# A minibinder against a Deltaproteobacteria CBM-cenC domain-containing protein

The target was a CBM-cenC domain-containing protein from a Deltaproteobacteria bacterium, and the sequence used may be one domain of it.

Target sequence: MRARCMALCVLLGACGPPTQTSGSYSFEGSLQGWTPAALDVAPAAPAGGWSIIASTDQSYAGVWSARVFLDNETDAGKVWIARTWRLAPFRSYDLHIEFALGTSDADPAGSFRILAGAATTLPANGDEAISLARDDTANGGSTSVEWLFKRYDSVVETDRTGELTTVVGIWGTSGGTRTYYLDTLAVEFTERP

The site lay mostly on the target's β-strands. It included aromatic and aliphatic residues (A100, W147, L148 and F149, with Y60 on a loop) and many polar or charged ones, among them D94, H96, E98, E146, R151, D153, T184, E188 and R192.

Starting binder sequence: MSPEEIREALKEALREQQNAEMNAIFQRISQTDDPEEKAALQAEAARLREEYRAAFRRISQGQ

The predicted pose of the binder on its target:
Amino acid sequence: MRARCMALCVLLGACGPPTQTSGSYSFEGSLQGWTPAALDVAPAAPAGGWSIIASTDQSYAGVWSARVFLDNETDAGKVWIARTWRLAPFRSYDLHIEFALGTSDADPAGSFRILAGAATTLPANGDEAISLARDDTANGGSTSVEWLFKRYDSVVETDRTGELTTVVGIWGTSGGTRTYYLDTLAVEFTERP
Amino acid sequence: MSPEEIREALKEALREQQNAEMNAIFQRISQTDDPEEKAALQAEAARLREEYRAAFRRISQGQ
């Protein structure tokens, strides 16, 4: 029924796609529509100072995860994946983001910080990216990859476009090259009364 | 206390409960070598994530 409604709307030229308010991403075989980006990283290729790719290197569930690499030569790198959502315009939402984080950072001292949230536009500079900063990447004592449950909430508001862009990533607050993994990412917007 | 303040307090309590329960399961997953037990724990974790999301939705919608 919905597919036929969308096809009719496309034929009439007056209807956009249905509003999507949630999604779940296993990263099996691809980043599933999430787009990698970075700020404050060393000049790129061929040095390869950062990357975010679907990978079979580690996974929480299934075979694949999103592998996040940052050499962090600048001691300030911000790397993330982003996805844009079309929501109702001029509304307030509870934003819920949760995922499994694979991390080998044993100690909060020297760990990095998680970026998670949404904005009407992608971060244009480091200060905007830092506004999305959350807790650290430490796993509580293991130098092996350990999987942690991460959940983040915020209140977000749409403008006249109804668009919001979610960001999930890492801010390299300490020196050293790091690799992290994201898996079983879920995003949900719930309209506030 | 306003209805908004009540909802935010309920959500905060629920976040604390979820974080404790989910990370306990994640720790059990990391400590098991038995594939069948690991799969069962992952299924329990997935079920609980959905149950908590439903609970947060109800609170956010004023229920």

The binder had 63 residues and met the site with two helices. A script chose the mutations, and each variant was made from and compared with the best design so far, called the incumbent. All structures and binding effects described here were predicted by computation, and none was measured.

1. P3L replaced a proline near the start of binder helix 1 that had no lasting contact with the target. Predicted binding was essentially unchanged, and the starting design remained the incumbent. The leucine found no steady partner either, although binder S60 gained packing against target D94. Position 3 probably lay too far from the target to matter much.

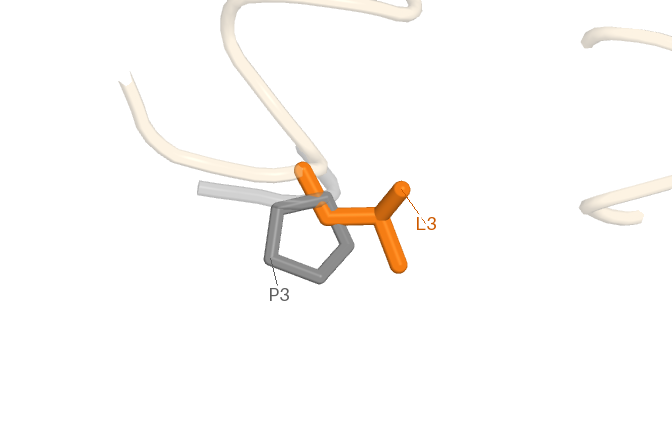
P3L, with the old side chain in gray and the new one in orange; target residues, blue in close-ups, are too distant to be drawn here. The close-ups each come from a single predicted structure, whose polar contacts are dashed; the text counts only contacts that most of the models share.

2. R49K changed a helix 2 arginine that packed against target E98 and F149, formed a salt bridge with E98, and hydrogen-bonded to the backbone and side chain of T184. The predicted effect was strongly negative. Lysine kept the E98 contacts but lost F149 and T184, and binder R53 came away from target H96. Positive charge alone was apparently insufficient, as lysine lacks the flat guanidinium group that lets arginine pack while donating hydrogen bonds in several directions.

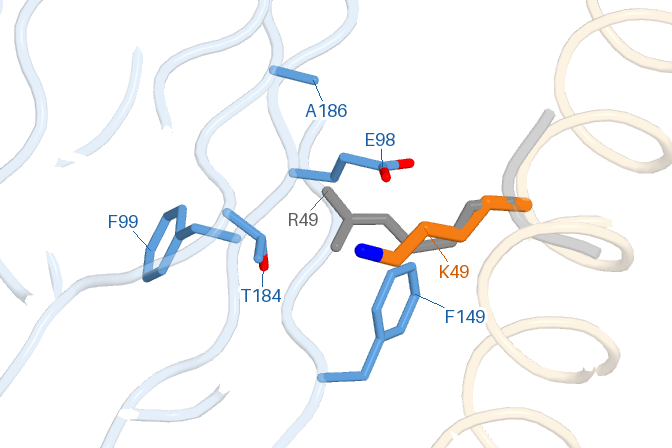
R49K with target E98, F99, F149, T184 and A186.

3. F26H altered a helix 1 phenylalanine nestled among target Y60, A100, W147, L148 and F149. The variant was a far poorer predicted binder. Histidine made hydrogen bonds to Y60 and the F149 backbone and kept most of the packing, but lost W147. The new bonds probably could not repay the cost of burying a smaller, polar ring in a hydrophobic patch.

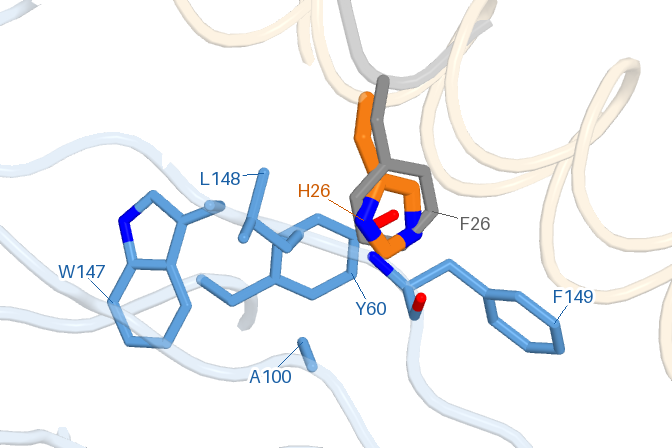
F26H among target Y60, A100, W147, L148 and F149.

4. E4Q removed the charge from a helix 1 glutamate that formed a salt bridge with target R192. The predicted effect was about neutral, and the mutation was not kept. Glutamine only grazed R192, and binder R57 lost its packing against target E188. The salt bridge seemed to contribute little, as is common for ion pairs exposed to water.

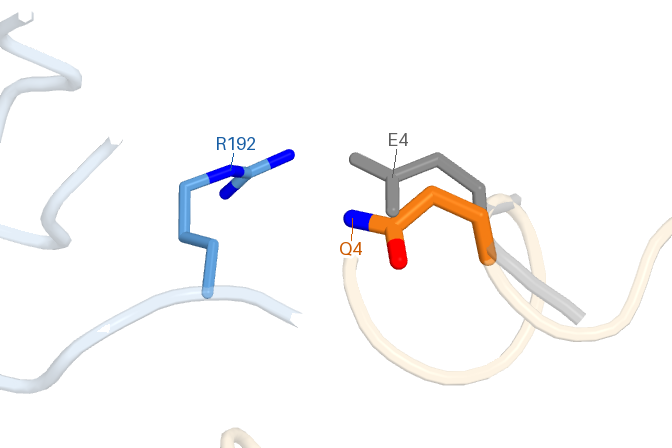
E4Q beside target R192.

5. F26N put a short amide in place of the ring that lay against target Y60, A100, W147, L148 and F149. Predicted binding was greatly reduced. The variant could not be placed reliably on the target, so its contacts were unknown. Asparagine was presumably too small and polar to cover this patch.

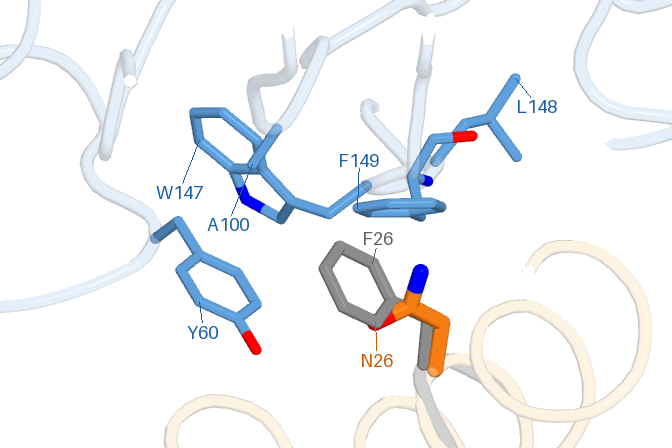
F26N, laid onto the earlier design's pose, with target Y60, A100, W147, L148 and F149.

6. R15S shortened a helix 1 arginine that formed a salt bridge with target D153. Predicted binding was improved, and the variant became the incumbent, carrying S15 forward. Serine made only glancing contact with target R151 and D153, but binder Q18 and N19 now packed against R151. Removing a long, positive side chain near the target's own arginine may have eased crowding or repulsion enough to outweigh the lost salt bridge.

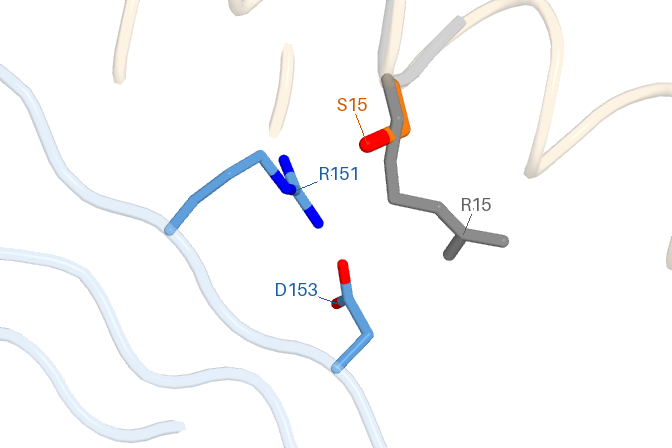
R15S with target R151 and D153.

7. I29L exchanged a helix 1 isoleucine resting against target Y60 for its isomer. The mutation was expected to hurt binding. Leucine still rested on Y60, while binder Q18 gained a hydrogen bond to target E98 and binder R49 gained packing against target T184. These contacts did not explain the decline, though the different branching may have fitted the ring less well.

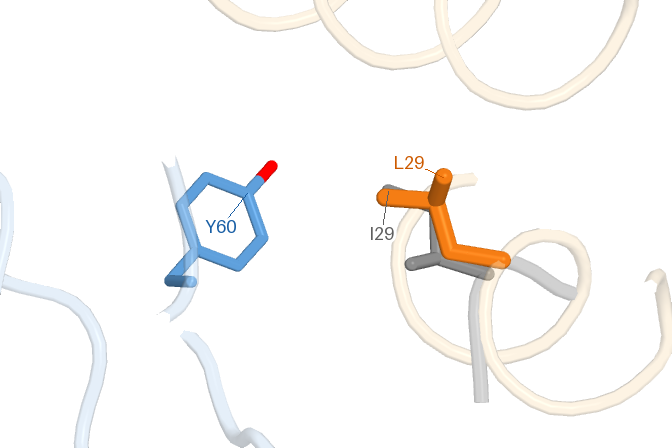
I29L next to target Y60.

8. R53H replaced a helix 2 arginine that lay against target H96 and E98 in the incumbent. The result was a poorer predicted binder. Histidine packed against E98 and hydrogen-bonded to it, but no longer touched H96. A shorter, mostly neutral side chain was probably less suited to a surface bearing the acidic E98 and E188.

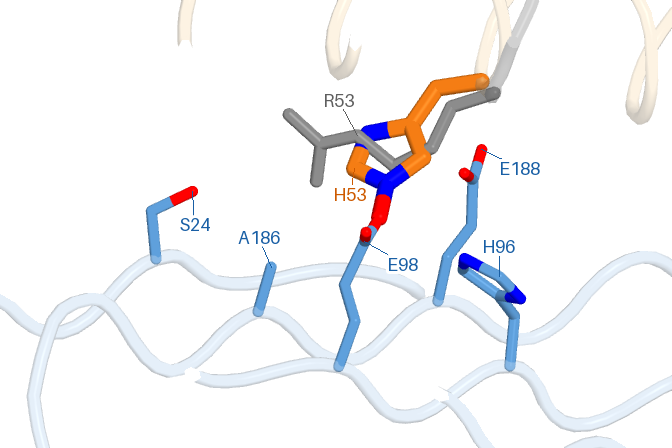
R53H with target S24, H96, E98, A186 and E188.

9. N23V changed a helix 1 asparagine that packed against target F149 and hydrogen-bonded to its backbone. This was expected to hurt binding badly. No dependable bound arrangement emerged, leaving the cause uncertain. Valine's side chain cannot hydrogen-bond to a strand backbone, and its β-branching is also a modest liability in a helix.

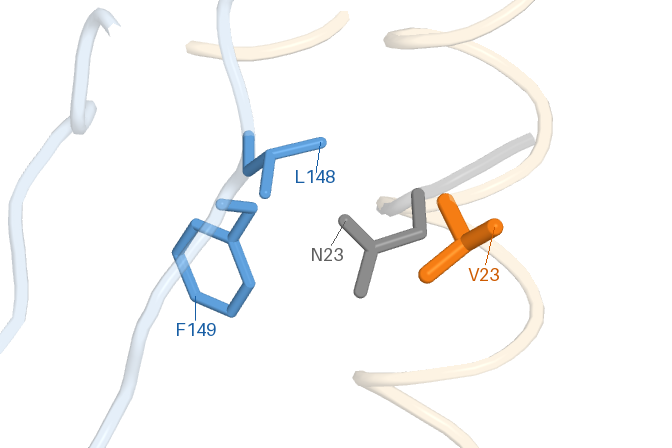
N23V, laid onto the earlier design's pose, with target L148 and F149.

10. F26Y added a hydroxyl to the binder ring seated among target Y60, A100, W147, L148 and F149. The predicted effect was large and negative. Tyrosine touched the same residues, and the only contact lost was between binder R53 and target H96, so the contacts gave little explanation. The patch may have offered the hydroxyl too little room or no hydrogen-bonding partner.

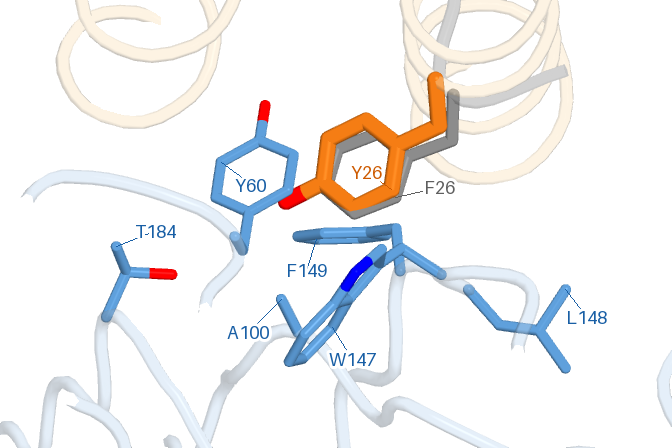
F26Y among target Y60, A100, W147, L148, F149 and T184.

11. R53N put a small, neutral amide where the binder's arginine had leaned on target H96 and E98. Predicted binding was reduced. Asparagine packed against H96 and hydrogen-bonded to it and to target R151, but lost E98, and binder Q18 and N19 stopped packing against R151. As with histidine, new hydrogen bonds did not seem to make up for arginine's reach and charge.

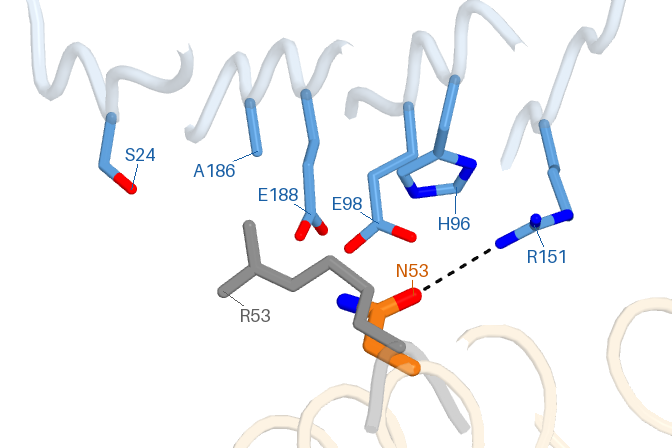
R53N with target S24, H96, E98, R151, A186 and E188.

12. A45L enlarged a helix 2 alanine that only brushed target Y60. It gave a much poorer predicted binder. The model could not settle on a position for this variant on the target. One plausible reason was that the gap beside Y60 had room for a methyl group but not for leucine.

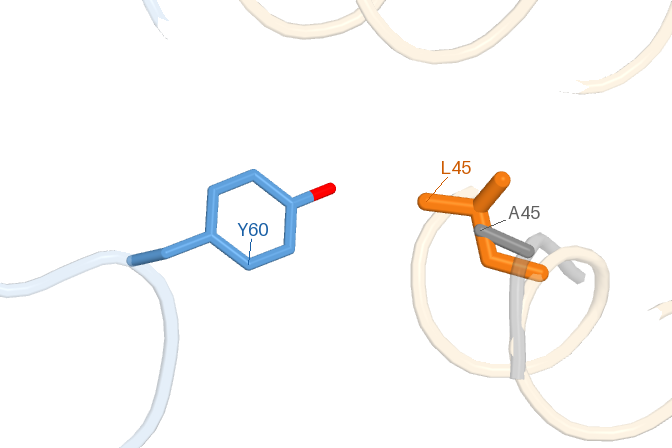
A45L beside target Y60.

13. F26M substituted a flexible hydrophobic chain for the ring that contacted target Y60, A100, W147, L148 and F149. The predicted effect was negative, though less so than for histidine, asparagine or tyrosine. Methionine lost A100 but kept the other partners, while binder Q18 and N19 lost their packing against target R151. Its nonpolar character probably preserved part of the interaction without reproducing the ring's shape.

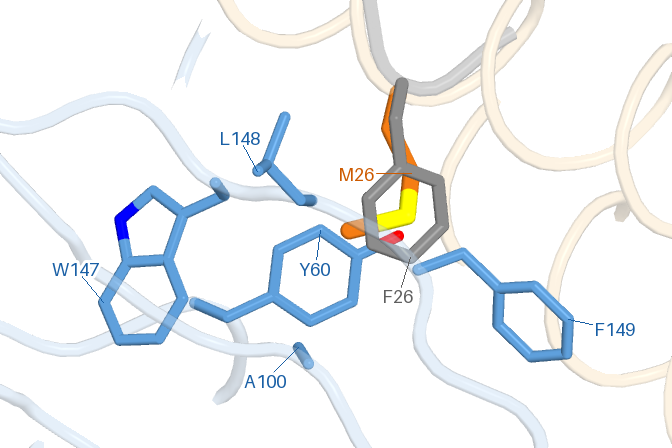
F26M among target Y60, A100, W147, L148 and F149.

14. R49W placed a large aromatic residue where the binder's arginine had paired with target E98, packed against E98 and F149, and hydrogen-bonded to T184. Predicted binding was sharply reduced. Tryptophan kept the packing and hydrogen-bonded to E98, but the salt bridge and the bonds to T184 disappeared. Packing was also lost between binder Q18 and N19 and target R151, and between binder R53 and target H96. Together with R49K, this suggested that the position needed to engage E98 and T184 at once.

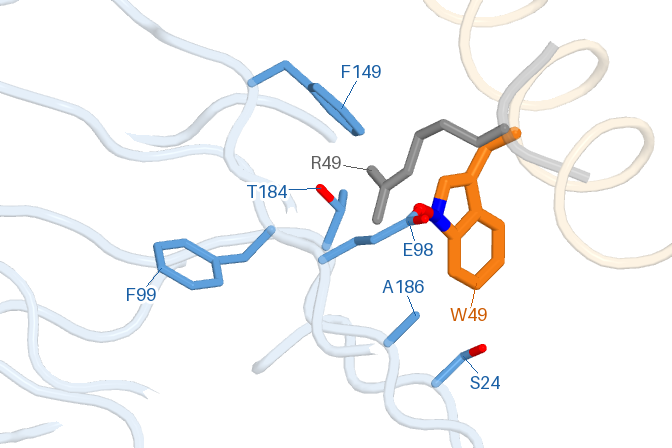
R49W with target S24, E98, F99, F149, T184 and A186.

15. Q18S shortened a helix 1 glutamine that lay against target F149 and R151 and hydrogen-bonded to R151. Predicted binding stayed about the same, and the incumbent was retained. Serine kept the hydrogen bond but not the packing, and binder N19 also ceased to pack against R151. Binder R53 traded its contact with target H96 for a salt bridge to target E188. Either the lost packing mattered little or the new salt bridge offset it.

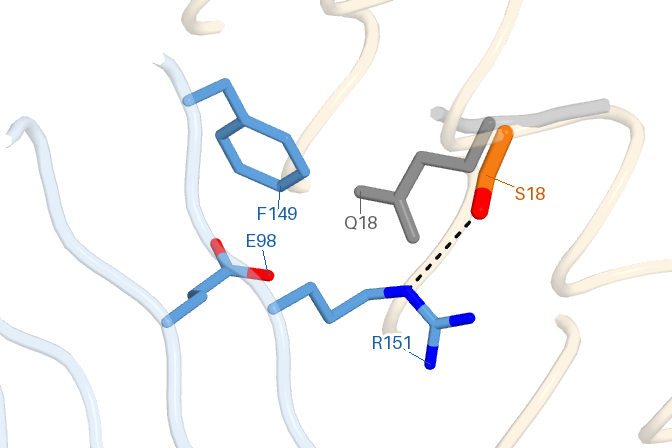
Q18S with target E98, F149 and R151.

16. E4S took both length and charge from the binder glutamate paired with target R192. The mutation was expected neither to help nor to hurt appreciably, and it was set aside. Serine scarcely reached R192, and other contacts held. In agreement with E4Q, this salt bridge appeared dispensable, perhaps because binder E8 also paired with R192.

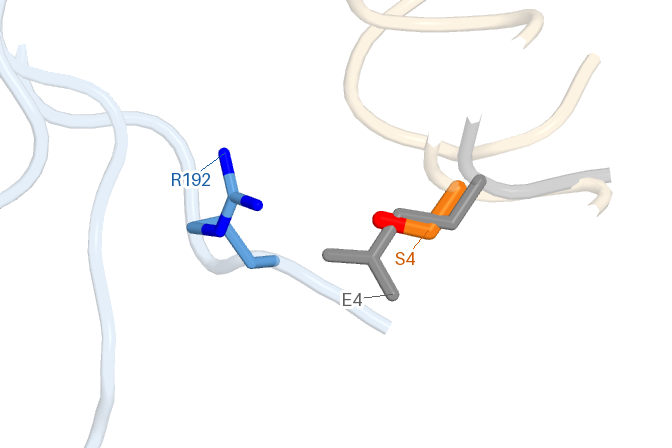
E4S next to target R192.

17. M22W introduced an indole ring at a helix 1 methionine that rested on target F149. The predicted effect was strongly negative. The bound position was too uncertain for new contacts to be assigned. Rigid, bulky tryptophan may have been unable to fit against F149 where flexible methionine could.

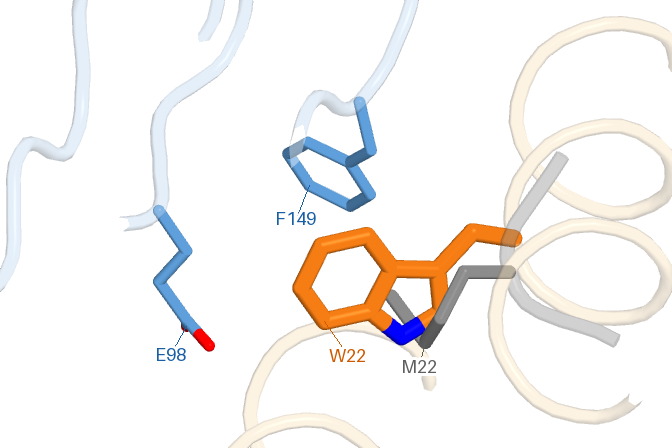
M22W with target E98 and F149.

18. S30N lengthened a serine near the end of helix 1 that, in the incumbent, made only marginal contact with target E146. The variant was a better predicted binder and became the incumbent. Asparagine packed against E146 and hydrogen-bonded to the backbone of target W147. Elsewhere, binder R7 gained packing against target P193, and binder R53 formed a salt bridge with target E188. The amide's longer reach to the strand backbone probably helped secure this end of the helix.

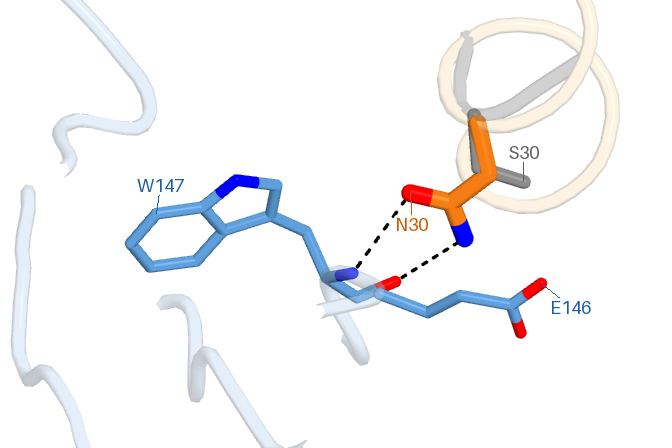
S30N with target E146 and W147.

The best design overall carried R15S and S30N. It was a far better predicted binder than the starting design, and its interface was modelled with confidence. In that model, binder S15 also hydrogen-bonded to target R151.

Final binder sequence: MSPEEIREALKEALSEQQNAEMNAIFQRINQTDDPEEKAALQAEAARLREEYRAAFRRISQGQ

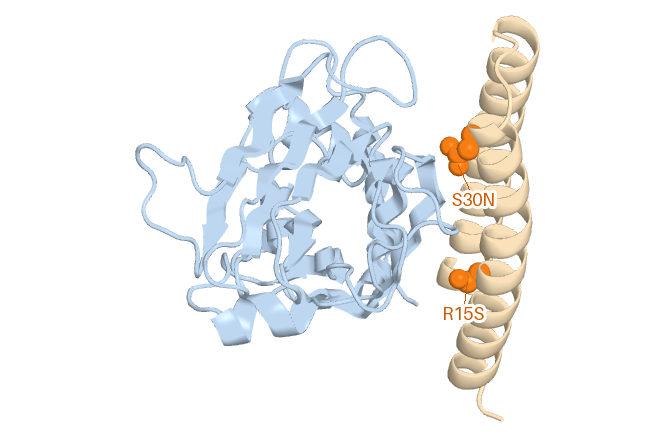
The whole final complex, with the target in pale blue, the binder in pale orange and the side chains changed by R15S and S30N as orange spheres.

For this target, the predictions favored an interface built on binder F26 and R49. The target's hydrophobic patch of Y60, A100, W147, L148 and F149 preferred a plain phenyl ring at position 26, with methionine poorer and every polar replacement far poorer. Position 49 called for arginine, which joined target E98, F149 and T184 in a way that neither lysine nor tryptophan reproduced.

Around these anchors, the predictions favored asparagines at binder positions 23 and 30, where they hydrogen-bonded to the target backbone at F149 and W147. They also favored a long, positive side chain at 53, near target E98 and E188, and small, neutral serine over arginine at 15, near target R151. Close fit appeared to matter beside target Y60 and F149, where binder M22, I29 and A45 were each preferred to the one alternative tried. Binder positions 3, 4 and 18 tolerated the mutations made there.

The predictions argued against added bulk at binder positions 22 and 45, polar groups at 26, valine at 23, and giving up arginine at 49 or 53. They also cautioned against assuming that a conservative swap is safe or that every polar contact is valuable: R49K, F26Y and I29L all reduced predicted binding, whereas the salt bridges made by binder E4 and R15 could be removed without a predicted penalty.